How does a small helical protein grip a surface that mixes charged, polar and oily groups? On this target, the pyocin S6 family toxin immunity protein from the Pseudomonas syringae group, the site spans strands and loops where acidic side chains lie beside aromatic rings. A binder has to cover the rings without leaving buried charges unpartnered.

Target: MAERHRNTVEVIFLSISGFYSDSWDDSLQYEGDITQELEPGVLAAMGWASMQHVPPDEHILTADQVKAVMKILGDPVRNDLVYYIGASVKRIPLPS

Starting binder, 81 residues: EEEIYEFIRNFRRFFFHRLNKFKDKGSSNTSEFLKAFEIILEKFEKLLEELQKDDISFEEAYEKAMEIKMDFEEIFEKLKR

Predicted complex (target, then binder):
């Protein structure tokens, strides 16, 4: 807690979420964080040139995009979910 | 410390999923919902800035984040008819 502000930086990364497509249940069914290694491939699958071109909202993946992204992540596609991708923020220590 | 960032991340996910469901139903309240969301996002952004400056503790930040979420939920229920 006390160290969260010192020599830290906000890092933007891509994150995937999945929700039931047609259900009263709004609970999160899938979560996938995109590592820096996988980021270029996921950006390409979405048609985004760089992190600067990622929309500010949670973007719905098309069926083809879901297939491409889940293949990159190594996870099965669930046909009962709608998937979203968006930029997320976390805070990490700065290298000194 | 990651708990507050995860909270905000999940809030954005739930918001846009609910917005998508509103769009599918063709709700006339979509514009008002977006306005309320923008206000709530600004509050979260300011909360994160306070954490970065060490102006509040993590516990205070989490309490404020919960209050902001509850405010949004009240607005959402009011608009969700």
């Amino acid at each position: 807690m006390a160290e969260r502000h010192r020599n830290t930086v906000e890092v933007i990364f891509l994150s995937i979420s999945g929700f039931y497509s047609d259900s009263w249940d709004d609970s999160l069914q899938y979560e996938g964080d995109i590592t820096q290694e996988l980021e270029p491939g996921v950006l390409a699958a979405m048609g985004w040139a760089s992190m600067q071109h990622v929309p500010p909202d949670e973007h719905i993946l098309t069926a083809d995009q879901v297939k491409a992204v889940m293949k990159i992540l190594g996870d099965p596609v669930r046909n009962d979910l709608v998937y979203y991708i968006g930029a997320s923020v976390k805070r990490i220590p700065l290298p000194s | 410390e990651e708990e507050i960032y995860e909270f905000i991340r999940n809030f954005r996910r739930f918001f846009f999923h609910r917005l998508n469901k509103f769009k599918d139903k063709g709700s006339s309240n979509t514009s008002e919902f977006l306005k309320a969301f923008e206000i709530i996002l600004e509050k979260f952004e300011k909360l994160l800035e306070e954490l970065q400056k060490d102006d509040i503790s993590f516990e205070e930040a989490y309490e404020k984040a919960m209050e902001i979420k509850m405010d949004f939920e009240e607005i959402f229920e009011k608009l969700k008819r």

The binder's first helix lies across the site, presenting Tyr5, Arg9, Arg12, Arg13, Phe14, Phe16, His17, Asn20 and Lys21. All structures here are computational predictions, and every outcome is calculated from their interfaces rather than measured. Mutations are always in the binder, and each mutant is built from, and compared with, the best design so far.

## Mutant 1

What happens if we change glutamate 1 to aspartate, arginine 13 to lysine and aspartate 55 to asparagine?

Result: Predicted binding is essentially unchanged, so the starting design stays. In the first helix, Lys13 keeps arginine's salt bridge to target Glu31 and hydrogen bond to Ser15, but loses the bond to the Ile16 backbone. At the chain's tip, Asp1 gains a hydrogen bond to target His5, possibly compensating. Loop position 55 makes no lasting contact either way.

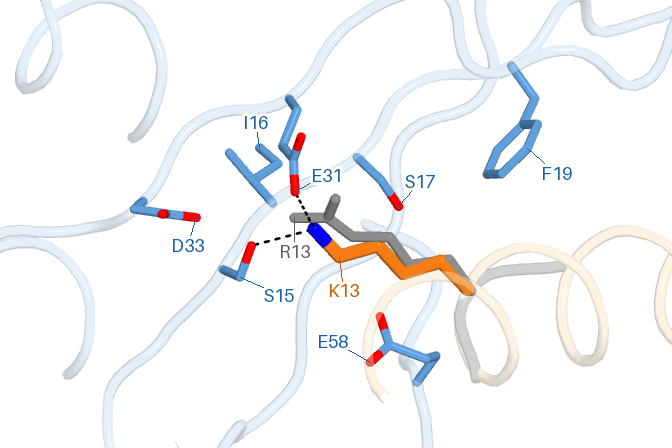
Arginine 13 to lysine near target Ser15, Ile16 and Glu31, with the old side chain gray, the new one orange and target residues blue. These views use one predicted model apiece and draw its polar contacts as dashes; the description keeps to bonds found in a majority of the models.

## Mutant 2

What about glutamate 1 to lysine, arginine 12 to tyrosine, histidine 17 to tyrosine and glutamate 59 to aspartate?

Result: This mutant is far less likely to bind, by the model, which cannot place it reliably. In the parent, Arg12 pairs with target Glu58, and His17 touches Phe19 and hydrogen-bonds to Tyr84. Tyrosine lacks arginine's charge and is bulkier than histidine, so either swap could be responsible. Positions 1 and 59 have no stable contacts to lose.

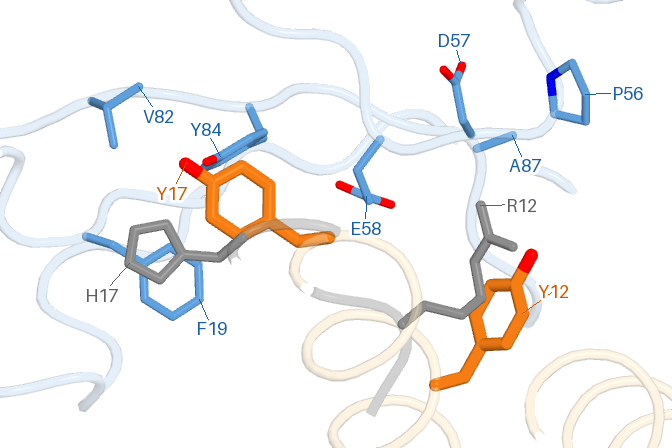
Arginine 12 and histidine 17 to tyrosine, overlaid on the earlier pose near target Glu58, Phe19 and Tyr84.

## Mutant 3

How does the binder respond to arginine 13 to histidine with isoleucine 56 to glutamate?

Result: The pair is predicted to weaken binding, and the binder's placement becomes uncertain. Histidine is shorter than arginine and mostly neutral, so it probably cannot replace the salt bridge to target Glu31. Loop residue Ile56 has no regular target partner, though its mutation may also contribute.

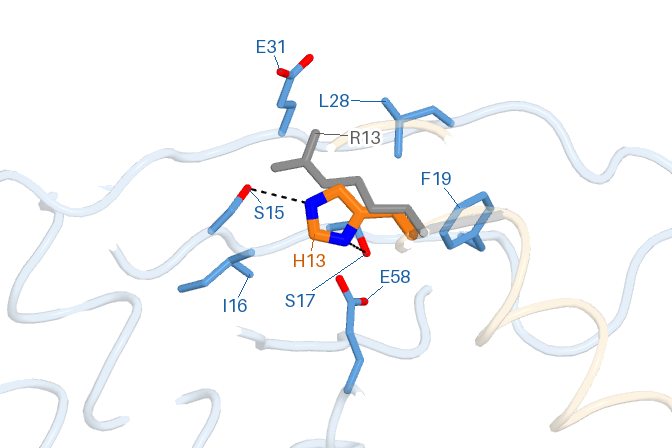
Arginine 13 to histidine near target Ser15, Phe19 and Glu31.

## Mutant 4

What follows from lysine 21 to arginine, isoleucine 56 to valine and glutamate 59 to tryptophan?

Result: Expected affinity stays about level, and the mutations are set aside. Position 21, in the first helix, trades a salt bridge with target Asp26 for a hydrogen bond to the Ser23 backbone. Val56 adds a backbone hydrogen bond to target Arg4, while Trp59, in the third helix, finds no partner.

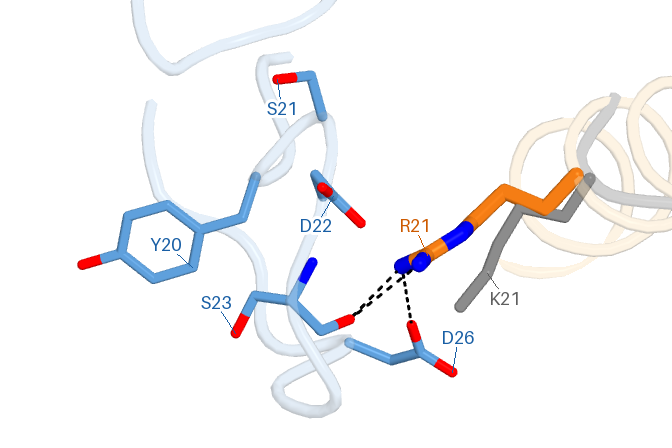
Lysine 21 to arginine near target Ser23 and Asp26.

## Mutant 5

Does it matter if we change glutamate 1 to glutamine and glutamate 2 to tyrosine?

Result: The model sees no real difference in binding, and the starting design remains. Glu2 only grazes target Lys90 and Arg91, and neither new residue settles against the target. Binder Arg9 gains salt bridges to target Glu31 and Asp33 but loses its bond to the Val89 backbone, perhaps an even trade.

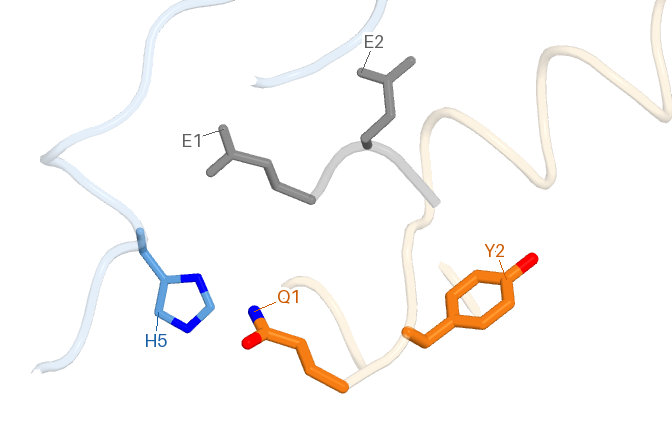
Glutamate 1 to glutamine and glutamate 2 to tyrosine near target His5, with the old binder overlaid on the new pose.

## Mutant 6

What comes of glutamate 2 to lysine, phenylalanine 14 to glutamine, lysine 21 to methionine and glutamine 52 to leucine?

Result: This mutant is predicted to bind much more tightly and becomes the best design so far. Met21 gives up the salt bridge to target Asp26 and rests against Trp24. In the second helix, Leu52 lies against target Val89 and Glu10, where glutamine made only glancing contacts nearby. Gln14 loosens the contact with target Phe19, and Lys2 stays free. Covering the oily Trp24 and Val89 plausibly helps, but no single mutation can be credited.

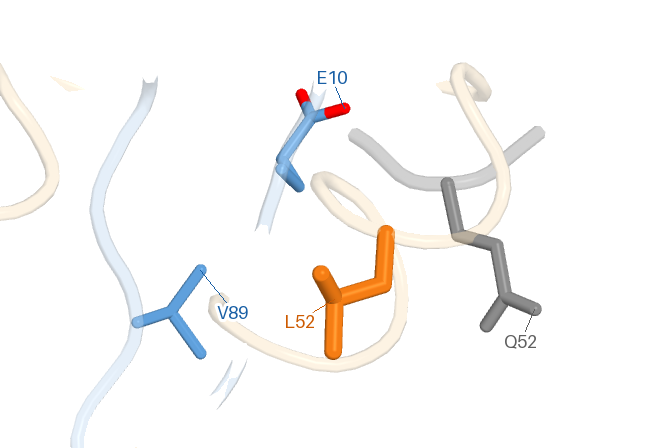
Glutamine 52 to leucine near target Glu10 and Val89, with the old binder overlaid on the new pose.

## Mutant 7

What if we change glutamate 1 to serine, aspartate 54 to glycine and phenylalanine 58 to aspartate?

Result: Together these are expected to enhance affinity, and all are carried forward. In the third helix, position 58 swaps contacts with target Glu3, Arg4 and Arg91 for a hydrogen bond to His5. Later models pair Asp58 with target Arg91, so an acid may suit this basic neighbourhood. Gly54 loses a loop salt bridge to target Arg4 and Ser1 has no partner, so the contacts explain the gain only partly.

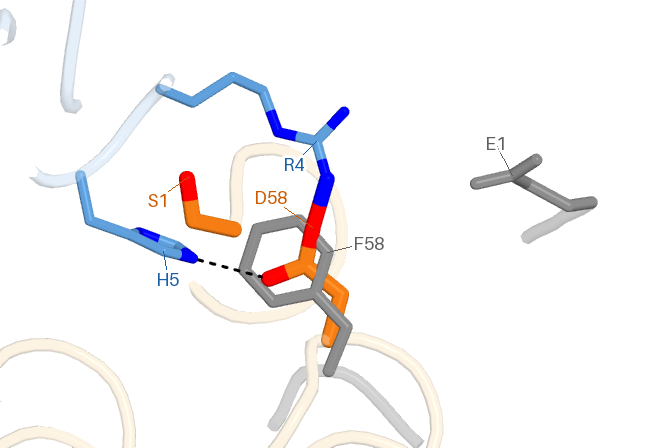
Phenylalanine 58 to aspartate and glutamate 1 to serine near target Arg4 and His5, with the old binder overlaid on the new pose.

## Mutant 8

What is the effect of arginine 9 to glutamate, arginine 13 to alanine and histidine 17 to glutamine?

Result: By the model, binding becomes much less likely, and no dependable complex emerges. These neighbours share one face of the first helix. In the parent, Arg9 lies against target Phe13 and Ser88, Arg13 pairs with Glu31 and Asp33, and His17 bonds to Tyr84. Removing positive charges and adding a negative one probably suits this acidic patch poorly.

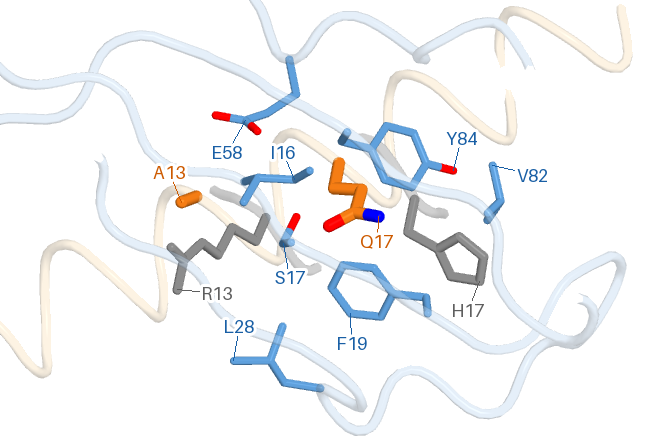
Arginine 13 to alanine and histidine 17 to glutamine, overlaid on the earlier pose near target Ser17, Phe19 and Tyr84.

## Mutant 9

How do tyrosine 5 to phenylalanine, phenylalanine 16 to glutamine and leucine 52 to isoleucine fare?

Result: The mutant is predicted to bind more weakly. Phe5 still covers target Val89 and Arg91, but has no hydroxyl to bond with Glu10. Gln16 keeps contact with target Glu58 while moving from Asp57 to Tyr84, and Ile52 touches Val89. The missing hydrogen bond is one plausible cost, alongside binder Asn20 losing contact with target Ile60 and Tyr84.

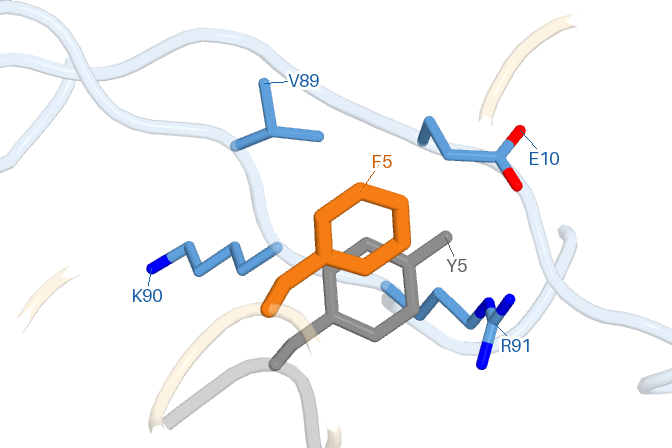
Tyrosine 5 to phenylalanine near target Glu10, Val89 and Arg91.

## Mutant 10

What happens with lysine 25 to glutamate and phenylalanine 76 to valine?

Result: These mutations are predicted to strengthen binding, making this the best design so far. Both old residues, in the first and third helices respectively, touch target Trp24. The smaller Val76 keeps that contact, while Glu25 lets go. Elsewhere, binder Arg12 gains a salt bridge to target Glu58 and a hydrogen bond to the Asp57 backbone. Less bulk around Trp24 may let the binder settle differently, though the link is uncertain.

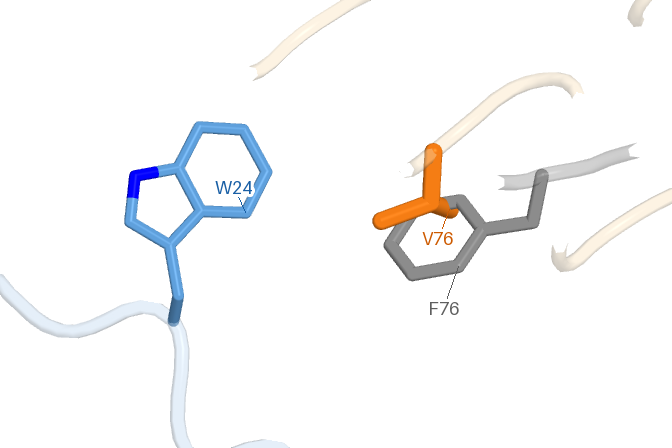
Phenylalanine 76 to valine beside target Trp24.

## Mutant 11

What about tyrosine 5 to phenylalanine, this time with arginine 12 to asparagine?

Result: Expected affinity falls sharply. Phe5 again lacks the hydrogen bond to target Glu10. Arg12 reaches the backbone of target Pro56, Asp57 and Ala87 and pairs with Glu58, whereas the short, neutral Asn12 only brushes Glu58. Binder Glu45 also ends up near target Asp57, where like charges should repel. Losing arginine's network probably adds to any cost at position 5.

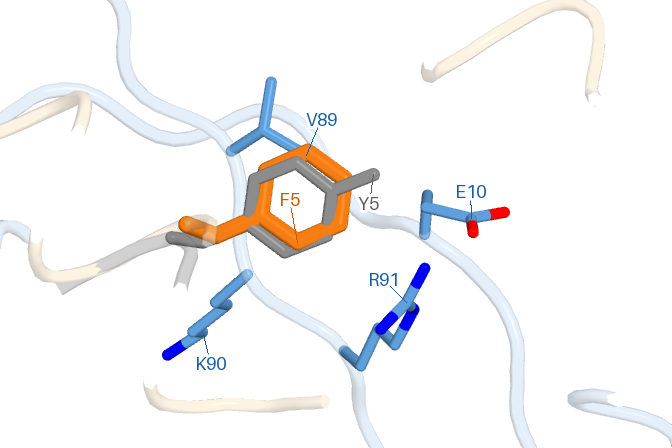
Tyrosine 5 to phenylalanine beside target Glu10, Val89 and Arg91.

## Mutant 12

Where do tyrosine 5 to isoleucine and arginine 9 to lysine lead?

Result: The model rates this mutant far less likely to bind and finds no convincing placement. Isoleucine has neither the ring that covers target Val89 and Arg91 nor the hydroxyl for Glu10. Lysine keeps the charge at position 9, but may not reproduce arginine's fit against target Phe13 and Ser88 or its bond to the Val89 backbone.

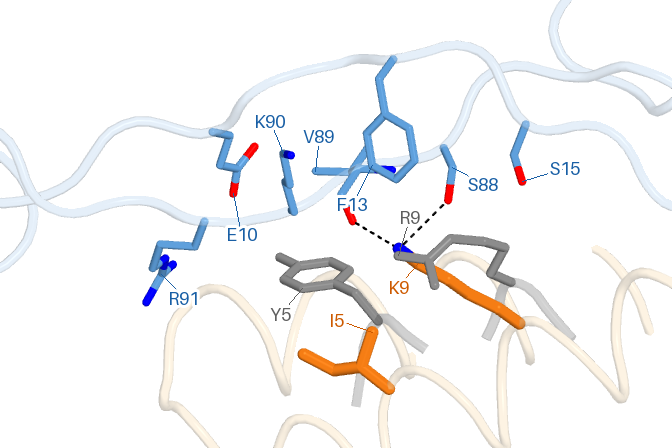
Tyrosine 5 to isoleucine and arginine 9 to lysine near target Glu10, Phe13, Ser88 and Val89.

## Mutant 13

What if we combine tyrosine 5 to aspartate, arginine 13 to leucine, phenylalanine 16 to arginine and histidine 17 to phenylalanine?

Result: The set is expected to reduce affinity greatly, with no trustworthy binding position. Asp5 would bring an acid near target Glu10, Leu13 cannot pair with Glu31, and Phe17 cannot hydrogen-bond to Tyr84. Arg16 might seem suited to target Asp57 and Glu58, which Phe16 touches, but any benefit is hidden in this combination.

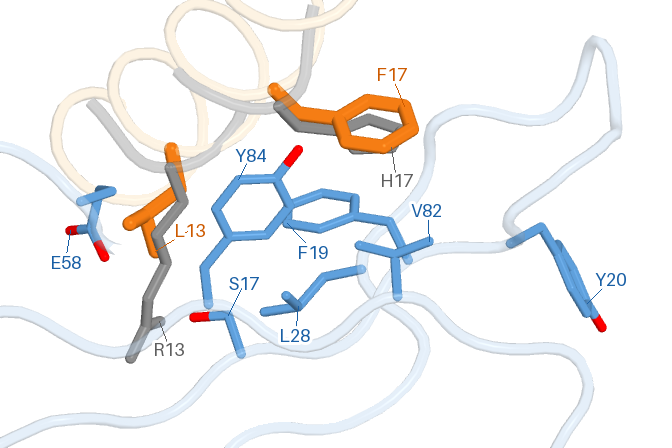
Arginine 13 to leucine and histidine 17 to phenylalanine near target Ser17, Phe19 and Tyr84.

## Mutant 14

How about phenylalanine 7 to glutamine, arginine 13 to lysine and lysine 80 to arginine?

Result: This mutant is predicted to bind far more weakly. Lys13 keeps its links to target Ser15 and Glu31 but loses Ser17, and Arg80, in the third helix, still touches Trp24. The binder shifts, however, drawing Tyr5 away from target Glu10 and Arg91. Phe7 has no lasting target contact and may instead support the binder's fold. Since Lys13 is tolerated in mutant 1, its effect may depend on context.

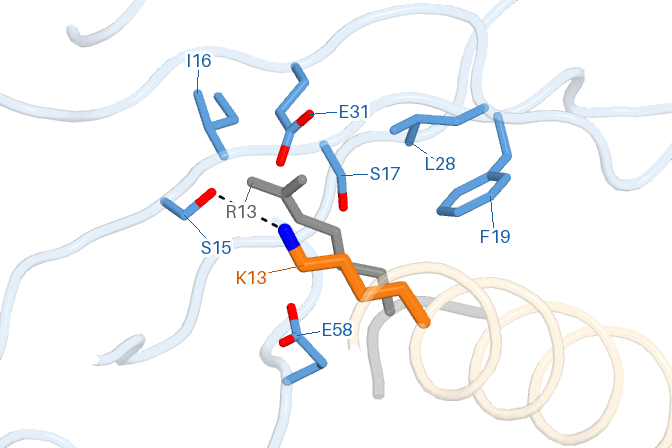
Arginine 13 to lysine near target Ser15, Ser17 and Glu31.

## Mutant 15

What follows from arginine 12 to leucine, arginine 13 to lysine and lysine 80 to arginine?

Result: Binding is much less likely by the model, and the complex is too uncertain to read contacts from. Leucine's side chain can supply neither Arg12's hydrogen bonds nor its salt bridge to target Glu58. That is a plausible cause, but the other mutations also appear in mutant 14 and cannot be cleared.

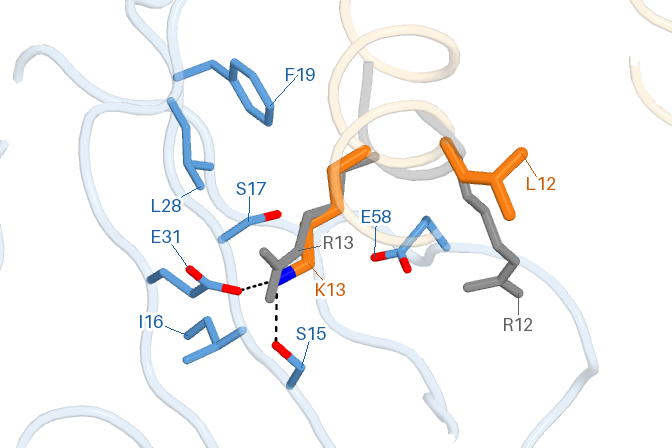
Arginine 12 to leucine and arginine 13 to lysine near target Glu58, Glu31 and Phe19.

## Mutant 16

What comes of arginine 9 to methionine, arginine 13 to lysine and leucine 51 to isoleucine?

Result: A large weakening of binding is predicted. Met9 still touches target Ser88 but loses Phe13 and the bond to the Val89 backbone. Lys13 holds target Glu31, while position 51, in the second helix, loses a faint contact with Arg91. The binder shifts and Tyr5 again leaves target Glu10 and Arg91, suggesting that the arginines help align the first helix.

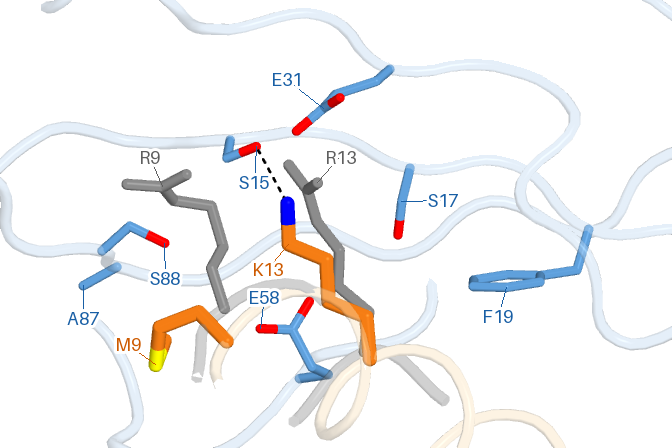
Arginine 9 to methionine and arginine 13 to lysine near target Ser88, Ser15 and Glu31.

## Mutant 17

What happens with arginine 12 to glutamine, arginine 13 to aspartate and aspartate 58 to glutamate?

Result: The mutations are expected to reduce affinity steeply, and the model cannot settle on a placement. Gln12 has no charge to offer target Glu58, and Asp13 would face the like-charged Glu31. Position 58 keeps the charge that pairs with target Arg91, making it the less likely cause.

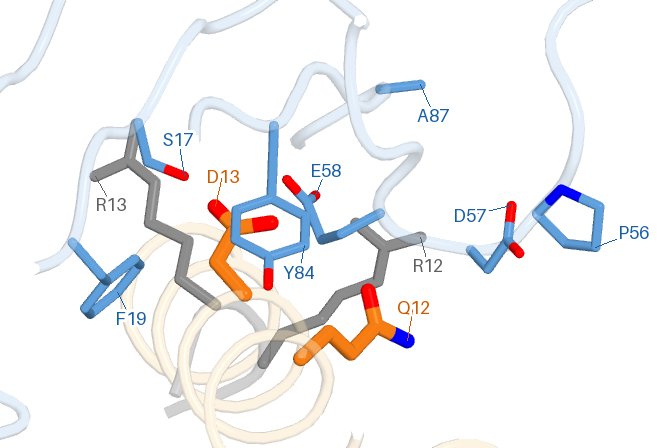
Arginine 12 to glutamine and arginine 13 to aspartate, overlaid on the earlier pose near target Asp57, Glu58 and Phe19.

## What this target wants

The best design overall is mutant 10, which also carries the mutations of mutants 6 and 7. It is predicted to bind much more tightly than the start, with a confidently modelled interface.

Final binder: SKEIYEFIRNFRRQFFHRLNMFKDEGSSNTSEFLKAFEIILEKFEKLLEELLKGDISDEEAYEKAMEIKMDFEEIVEKLKR

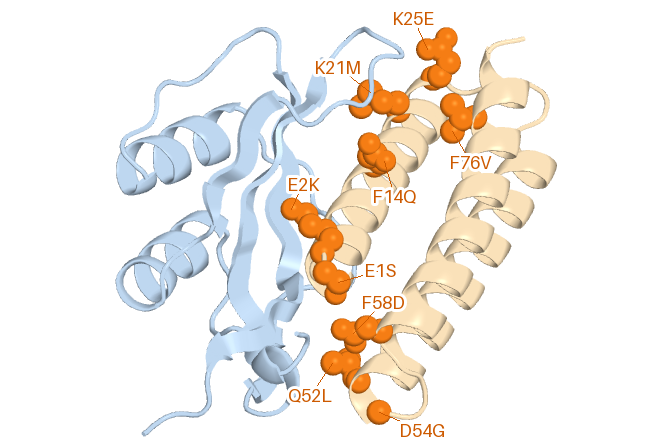
The final complex, with the target pale blue, the binder pale orange and side chains that differ from the start as orange spheres.

The predictions favor a first helix with long, basic side chains: Arg9 against target Phe13, Ser88 and the Val89 backbone, Arg12 at Glu58 and nearby backbone, and Arg13 at Glu31 and Ser15. They also favor rings that can hydrogen-bond, with Tyr5 reaching target Glu10 and His17 reaching Tyr84, while Phe16 covers Asp57 and Glu58.

Around this core, the favored design places the nonpolar Leu52 on target Val89, and Val76, Leu79 and the chain of Lys80 around Trp24. Binder Glu3 and Asp58 pair with target Arg91, and Arg18 with Asp26.

The predictions argue against putting neutral or acidic residues in place of arginines 9, 12 and 13, or replacing Tyr5 or His17, and even lysine is a doubtful substitute for arginine. Because mutations always come in groups here, these preferences are inferred from patterns. The computed gains come from changing the rim of the interface while keeping that core intact.